# Changes to a minibinder against a Planctomycetota STAS domain-containing protein

The target is a STAS domain-containing protein from Planctomycetota.

Target sequence: MRISHEDHGVTSLVALAGDFLEESCEVFKKTVSERFESGIRNIVLDMTGVAVIDSVGLESLLWVNDESTRNSGRFKMVGIGGNVSEALNVTRLVRRFDLEESVESAARSLR

Starting binder sequence: NKKKEKIEKIAKELEDIAQRLISEAPKLSSEKKDELNDQLDEKVDELEALFGDDIEVILKMLSIFFSAYQKIINSQ

Predicted starting complex, target first:
């Protein structure tokens, strides 16, 4: 899985491409932690390029959600569809996350 | 402790309902499937009412439901 980011003020737009599986989660958490250490408070996670997620990947999303709240920030996800959307629904996790239709919508909703 | 015991009891009830839904799905009417999903959601609501957003409880539910999800996609 490839990870990129683009920072705008205290918001980081983090984009993922590839499968969000256990072997990718350490690098994902490291990338997010580095954004927080740099002064970022809000994460907008673009998952458009993610077709598959496993349980460790879902745990990592829960972790980012908690870390963002602890840092007095917001965590938003965009690009949720297909198998990722199904995984979030069947695990009853969809209601724990703030889902937006687009990066632009997510950015507009942040302070 | 009593909190952990209560979590495990409700998690066992969730697991039993989820396993029923998986194993019986081909024979269940759409109405019965909806009923079982409503029971799952009621138990999730019960856990959240008792324990709020406790991360240990959330991770336990994830384990149960993701195991069920995997069985569904592997059976298709």
């Amino acid at each position: 899985m490839r990870i990129s980011h683009e920072d705008h003020g205290v918001t980081s737009l983090v984009a993922l491409a590839g499968d969000f599986l256990e072997e990718s989660c350490e690098v994902f958490k490291k990338t997010v932690s580095e954004r927080f250490e740099s002064g970022i408070r809000n994460i907008v996670l673009d998952m458009t390029g993610v077709a598959v997620i496993d349980s460790v990947g879902l745990e990592s999303l829960l972790w980012v959600n908690d870390e963002s709240t602890r840092n007095s920030g917001r965590f938003k996800m965009v690009g949720i569809g297909g198998n990722v959307s199904e995984a979030l629904n069947v695990t009853r996790l969809v209601r724990r996350f703030d889902l937006e239709e687009s990066v632009e919508s997510a950015a507009r909703s942040l302070r | 402790n009593k909190k952990k015991e209560k979590i495990e009891k409700i998690a066992k009830e969730l697991e039993d309902i989820a396993q029923r839904l998986i194993s019986e799905a081909p024979k269940l009417s759409s109405e019965k499937k909806d009923e079982l999903n409503d029971q799952l959601d009621e138990k999730v609501d019960e856990l959240e009412a008792l324990f709020g957003d406790d991360i240990e409880v959330i991770l336990k539910m994830l384990s149960i439901f993701f195991s069920a999800y995997q069985k569904i996609i592997n059976s298709q």

None of these binders has been made or assayed, and all structures and binding effects are computed.

## Trial 1

E48D with Y69W is expected to improve binding greatly. The starting binder has no reliable placement on the target, whereas this variant docks. Binder D48, in helix 2, forms salt bridges with target R95 and R96. Binder W69, in helix 3, hydrogen-bonds to target E86 and rests against E86, A87 and V90, a patch that plausibly suits a broad ring with an NH donor. This trial cannot divide the credit between the changes. The variant becomes the template, the best design so far, on which further changes are made.

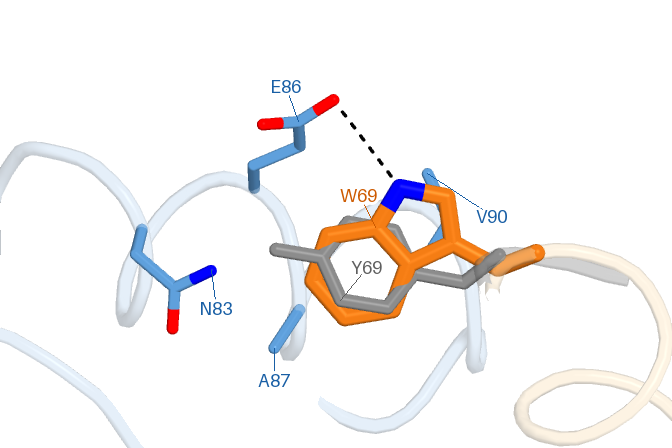
Y69W is shown with target N83, E86, A87 and V90, with the old side chain in gray, the new one in orange and target residues in blue. These views use one predicted model apiece and draw its polar contacts as dashes; the discussion ignores those that don't recur across predictions.

## Trial 2

The M61R variant binds the target worse, probably. Binder M61, in helix 3, only grazes target R96. Arginine gains a hydrogen bond to the backbone of target R92 but brings a positive charge close to R95 and R96, and that repulsion may outweigh the bond. The template keeps M61.

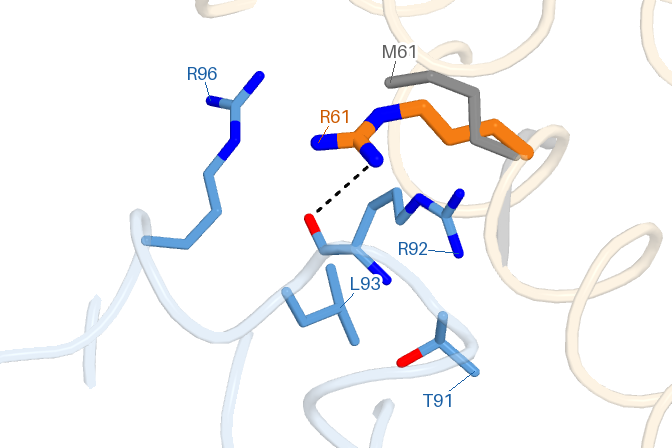
M61R is shown with target T91, R92, L93 and R96.

## Trial 3

The predicted binding call for S63H against the target is no change. Binder S63, in helix 3, has no consistent contact with the target, while the longer histidine reaches target E59, hydrogen-bonding to it and lying against it. The new contact brings no evident benefit, perhaps because water serves these polar groups about as well. The template is unchanged.

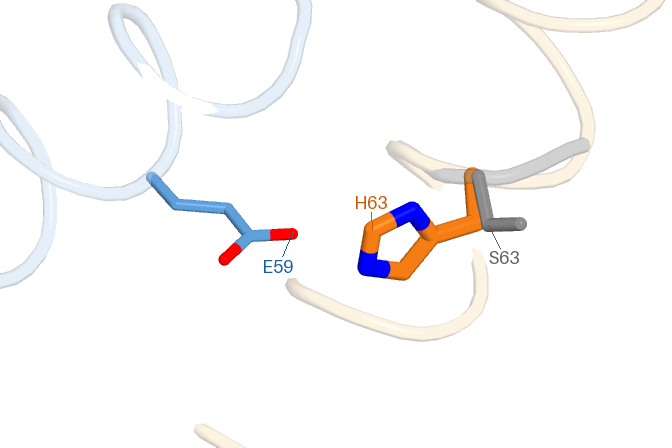
S63H is shown with target E59.

## Trial 4

According to the structural model, I73K leaves binding to the target essentially unaffected. Binder I73, in helix 3, makes no lasting contact, and lysine only brushes target N83 and E86, without forming a salt bridge. Elsewhere, target R96 trades its salt bridge with binder D53 for a hydrogen bond to the backbone of binder G52. Position 73 appears peripheral, and the change is not kept.

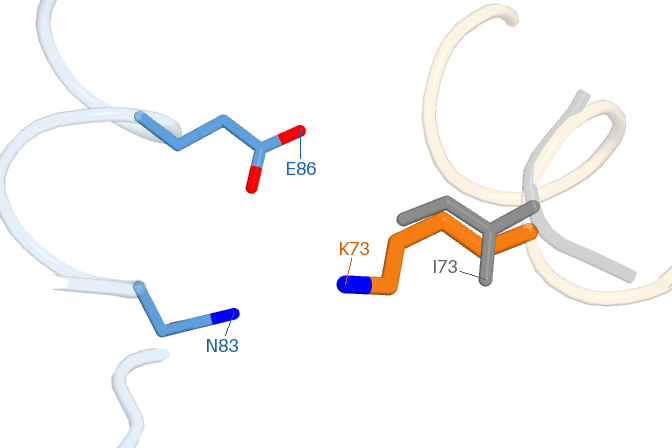
I73K is shown with target N83 and E86.

## Trial 5

N37W with M61E is predicted to render the binder far less potent at binding the target. In the template, binder N37 in helix 2 hydrogen-bonds to target R92, and binder M61 sits just within reach of target R96. The variant has no dependable docked structure. Tryptophan may crowd R92, or glutamate may be poorly accommodated despite the arginines nearby, but the two effects cannot be separated. Both changes are dropped.

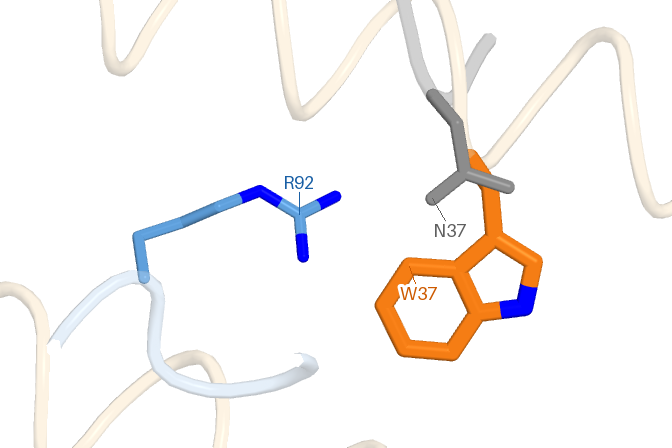
N37W is shown with target R92.

## Trial 6

In this model, F65Y appears to leave the binder much worse at binding the target. Binder F65, in helix 3, lies against target T91 and R92, and with tyrosine the complex can no longer be placed with confidence. The only difference is a hydroxyl, which suggests that the site lacks either room or a partner for a polar group at the tip of the ring. The template keeps F65.

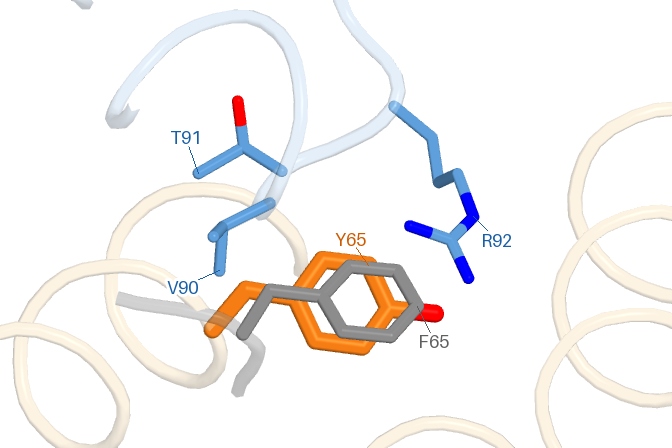
F65Y is shown with target V90, T91 and R92.

## Trial 7

S63H with F65L is expected to improve binding substantially. Binder H63 again hydrogen-bonds to target E59, which serine did not reach. Binder L65 keeps the phenylalanine's contact with target T91 but gives up the one with R92. Target R96 switches from binder D53 to the backbone of binder G52, as it did without benefit in trial 4.

Because S63H alone was neutral on the same template, the gain likely comes from F65L, possibly in cooperation with the histidine. A smaller nonpolar side chain may let helix 3 seat more comfortably. Both changes enter the template.

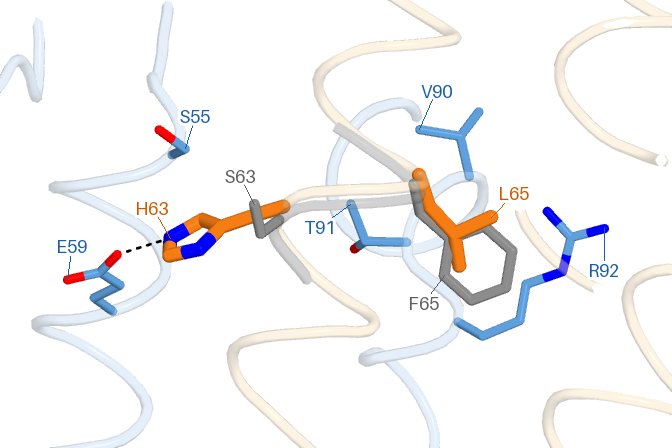
F65L and S63H are shown with target S55, E59, V90, T91 and R92.

## Trial 8

The variant with L40T and L65D binds the target far worse, probably. Binder L40, in helix 2, rests on target R92, and binder L65 on target T91. With both leucines replaced by smaller polar residues, no credible docking remains. Shielding an aspartate from water at a nonpolar contact would be costly, although the loss of L40 may also contribute. Neither change is kept.

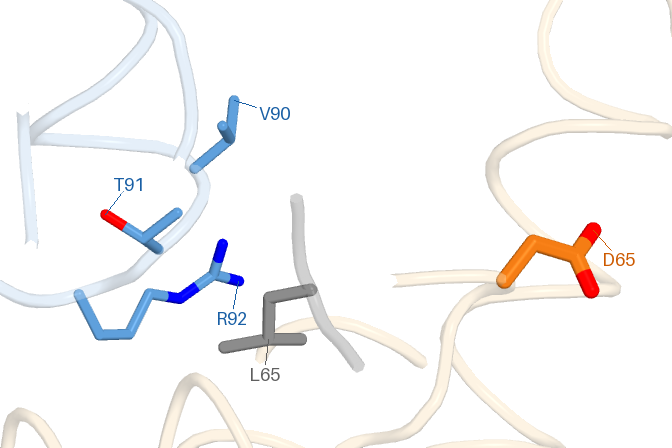
L65D is shown with target V90, T91 and R92, with the variant laid onto the earlier design's pose.

## Trial 9

The predicted binding call for V44T against the target is a loss. Binder V44, in helix 2, presses against target R92, and threonine does the same, but the salt bridge between binder D45 and target R95 disappears. The two side chains have similar shapes, so the penalty may come from putting a hydroxyl in place of a methyl at this contact. The template keeps V44.

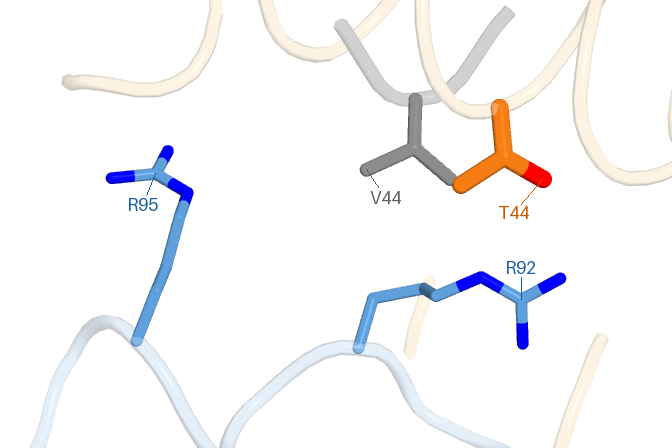
V44T is shown with target R92 and R95.

## Trial 10

According to the structural model, D48E decreases binding to the target. Both acids at binder position 48 form salt bridges with target R95 and R96, so the contacts do not explain the difference. The shorter aspartate may hold its charge in place with less flexibility to lose. This reversal supports a contribution from E48D in trial 1, and D48 stays.

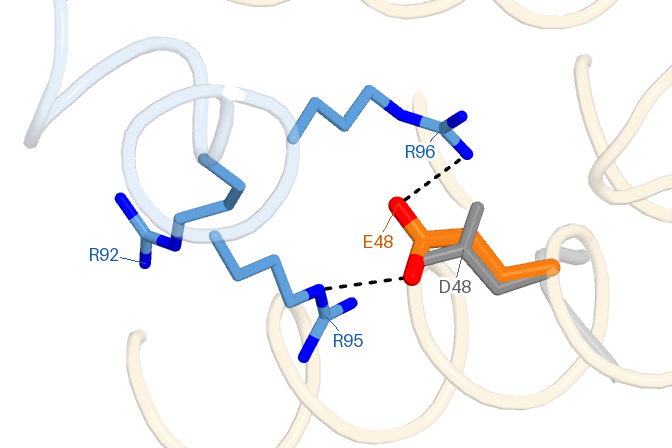
D48E is shown with target R92, R95 and R96.

## Trial 11

I55E with F66I is predicted to render the binder much less potent at binding the target. Both positions are in helix 3. Binder I55 is in marginal contact with target D66, while binder F66 covers target D54, S55, L58 and T91. The variant finds no well-defined binding position. Isoleucine may fail to fill the ring's space, and glutamate may be repelled by target D66; either could account for the loss. The template is unchanged.

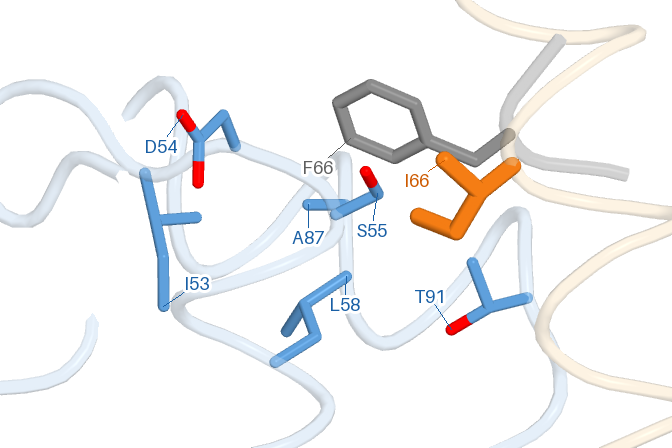
F66I is shown with target I53, D54, S55, L58, A87 and T91.

## Trial 12

In this model, D45E with L65Y appears to leave the binder far worse at binding the target. In the template, binder D45 in helix 2 forms a salt bridge with target R95, and binder L65 sits against target T91. The variant's placement is unreliable. Trial 6 makes the tyrosine a suspect, but this pair alone cannot clear the longer acid. Both changes are discarded.

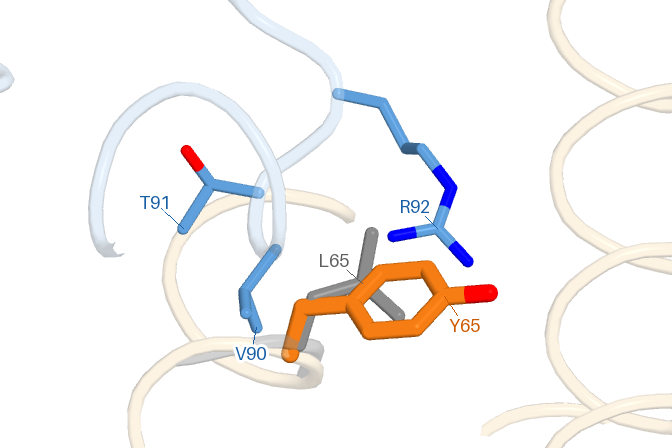
L65Y is shown with target V90, T91 and R92.

## Trial 13

L65Y alone is expected to weaken binding severely. Replacing the binder leucine that contacts target T91 again leaves no trustworthy complex. Tyrosine is therefore sufficient to explain trial 12, and the effect of D45E remains unknown. The series at position 65 suggests a snug site that prefers leucine, accepts phenylalanine and cannot accommodate the added hydroxyl. L65 stays.

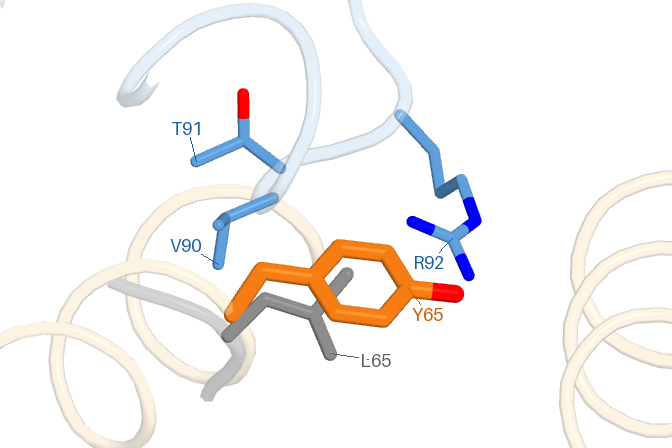
L65Y, as a single change, is shown with target V90, T91 and R92.

## Trial 14

The V44A variant binds the target better, probably. Binder A44 scarcely reaches target R92, which valine pressed against. R92 now gains a hydrogen bond to the backbone of binder D41, a salt bridge with binder D45 and contact with binder M61. In exchange, D45 leaves target R95, and binder L62 loses contact with target T91.

The smaller side chain appears to give R92 room to reach better partners. Threonine, which retains valine's branched bulk, would offer no such room. V44A enters the template.

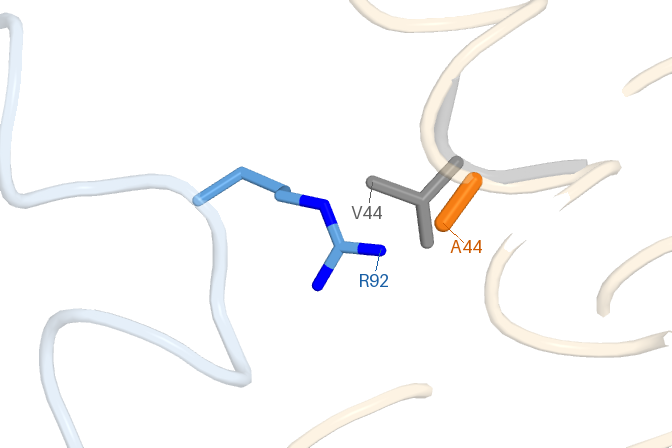
V44A is shown with target R92, with the old binder laid onto the new pose.

## Trial 15

The predicted binding call for M61R with L62I against the target is a large loss. Binder R61 keeps methionine's contact with target R92 and adds hydrogen bonds to the backbone of T91 and R92. In helix 3, binder I62 retains leucine's contacts with target S55, L58 and L93 but exchanges E59 for T91. Binder H63 loses its hydrogen bond to target E59, and binder A44 moves against target R92.

M61R was already unfavorable alone, so a positive charge near the target's arginines is a likely cause, though L62I may add to it. Neither change is kept.

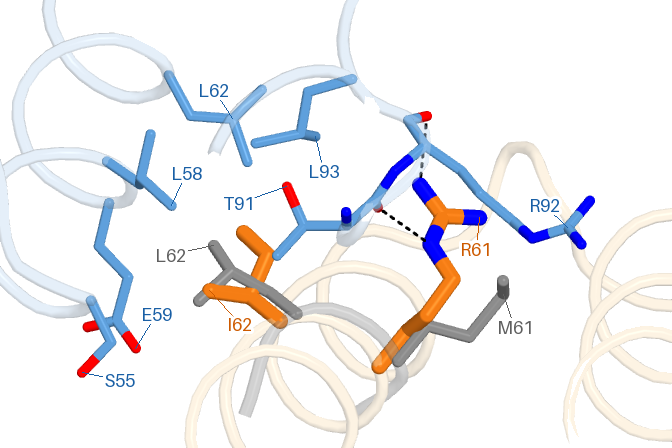
L62I and M61R are shown with target S55, L58, E59, L62, T91, R92 and L93.

## Trial 16

According to the structural model, D48W with D53Q sharply decreases binding to the target. Binder D48 and the binder's loop residue D53 both form salt bridges with target R95 and R96. W48 merely lies against R96, and Q53 makes no persistent contact.

Target R92 also loses its bonds to the binder's D41 backbone and D45, meeting binder N37, L40 and A44 instead, and the backbone of binder G52 releases target R96. The new contacts apparently cannot replace the charge pairing, though the blame cannot be assigned to one change. The template keeps both aspartates.

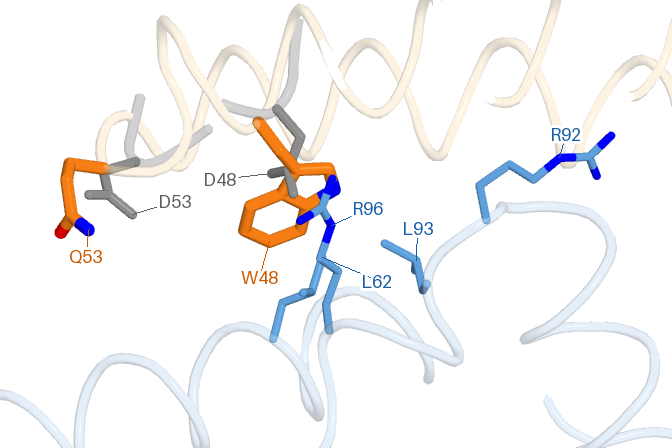
D48W and D53Q are shown with target L62, R92, L93 and R96, with the old binder laid onto the new pose.

## Trial 17

L59I with L62I is predicted to render the binder neither more nor less potent at binding the target. In helix 3, binder I59 rests on target E59 as leucine did. Binder I62 keeps target S55, L58 and L93 but no longer touches E59.

Nearby, binder D48 gains contact with target R92, binder I55 meets target L62, and binder H63 hydrogen-bonds to target S55, while binder F66 loses target T91. These shifts seem to balance, suggesting that this face tolerates either isomer. The template is unchanged.

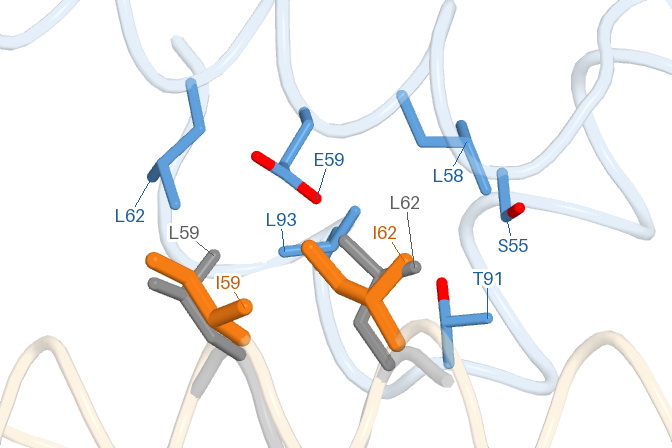
L62I and L59I are shown with target S55, L58, E59, L62, T91 and L93.

## Trial 18

In this model, D53N with L62I appears to leave the binder no better or worse at binding the target. Binder N53 only skims target R95 and R96, where aspartate formed salt bridges. Binder I62 keeps leucine's contacts with target S55, L58, E59 and L93. Binder H63 loses its hydrogen bond to target E59, and binder F66 its contact with target T91.

The charge at binder position 53 seems dispensable while D48 remains, which points to D48W as the likelier problem in trial 16. Neither change is adopted.

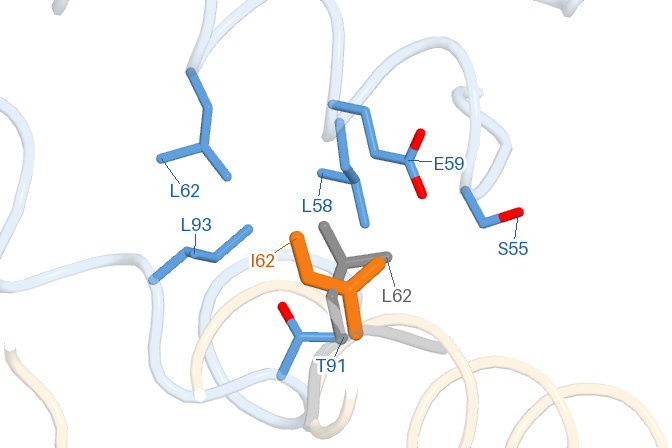
L62I is shown with target S55, L58, E59, L62, T91 and L93.

## Trial 19

D53N with I55T is expected to leave binding about as it is. Binder N53 again gives up the salt bridges with target R95 and R96, and binder T55 loses isoleucine's faint contact with target D66. Both interactions appear to contribute little. The template is retained.

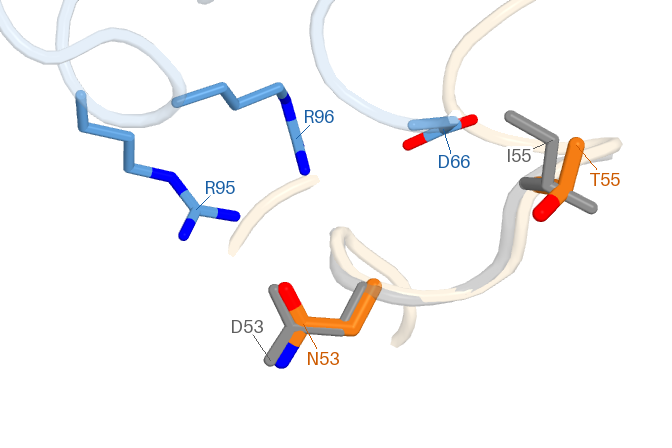
D53N and I55T are shown with target D66, R95 and R96.

## The best design and what the target favors

The best design is the template from trial 14, carrying V44A, E48D, S63H, F65L and Y69W. It has a confidently modelled interface and is predicted to bind far better than the starting binder.

Final binder sequence: NKKKEKIEKIAKELEDIAQRLISEAPKLSSEKKDELNDQLDEKADELDALFGDDIEVILKMLHILFSAWQKIINSQ

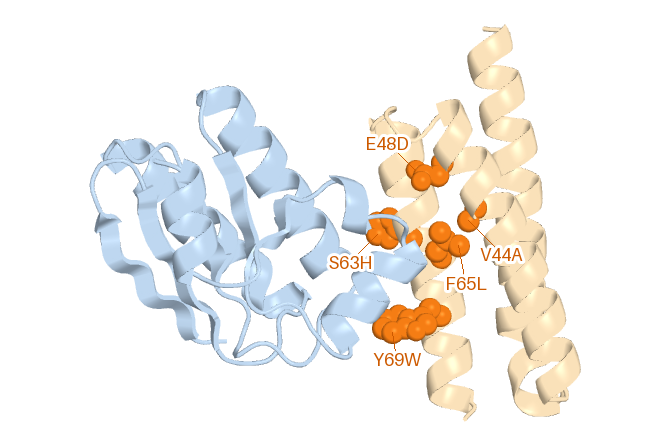
The whole final complex is shown with the target in pale blue, the binder in pale orange and the side chains that differ from the start as orange spheres.

The predictions favor an acidic helix 2 facing the target's arginines. Binder D41 and D45 pair with target R92, and a small alanine at binder position 44 appears to make room for that arrangement. Binder D48 pairs with target R95 and R96, where aspartate is preferred to glutamate. The backbone of binder G52 and the side chain of D53 engage the same arginines, although the D53 charge appears optional.

Along helix 3, the predictions favor mostly nonpolar side chains of suitable size. Binder L65 fits against target V90 and T91, and binder W69 covers target E86, A87 and V90 while hydrogen-bonding to E86. Binder F66 and L62 share the surface around target S55 and L58, binder I58 meets target L62 and R96, and binder M61 lies against target R92. Binder positions 59 and 62 appear to accept leucine or isoleucine, and extra polar contacts from positions 63 and 73 offer little on their own.

The clearest things to avoid in the binder are tyrosine at 65, arginine at 61, threonine at 44 and glutamate at 48. The predictions also disfavor aspartate at 65, isoleucine at 66 and removal of the acid at 48, although each of these is seen only alongside another change.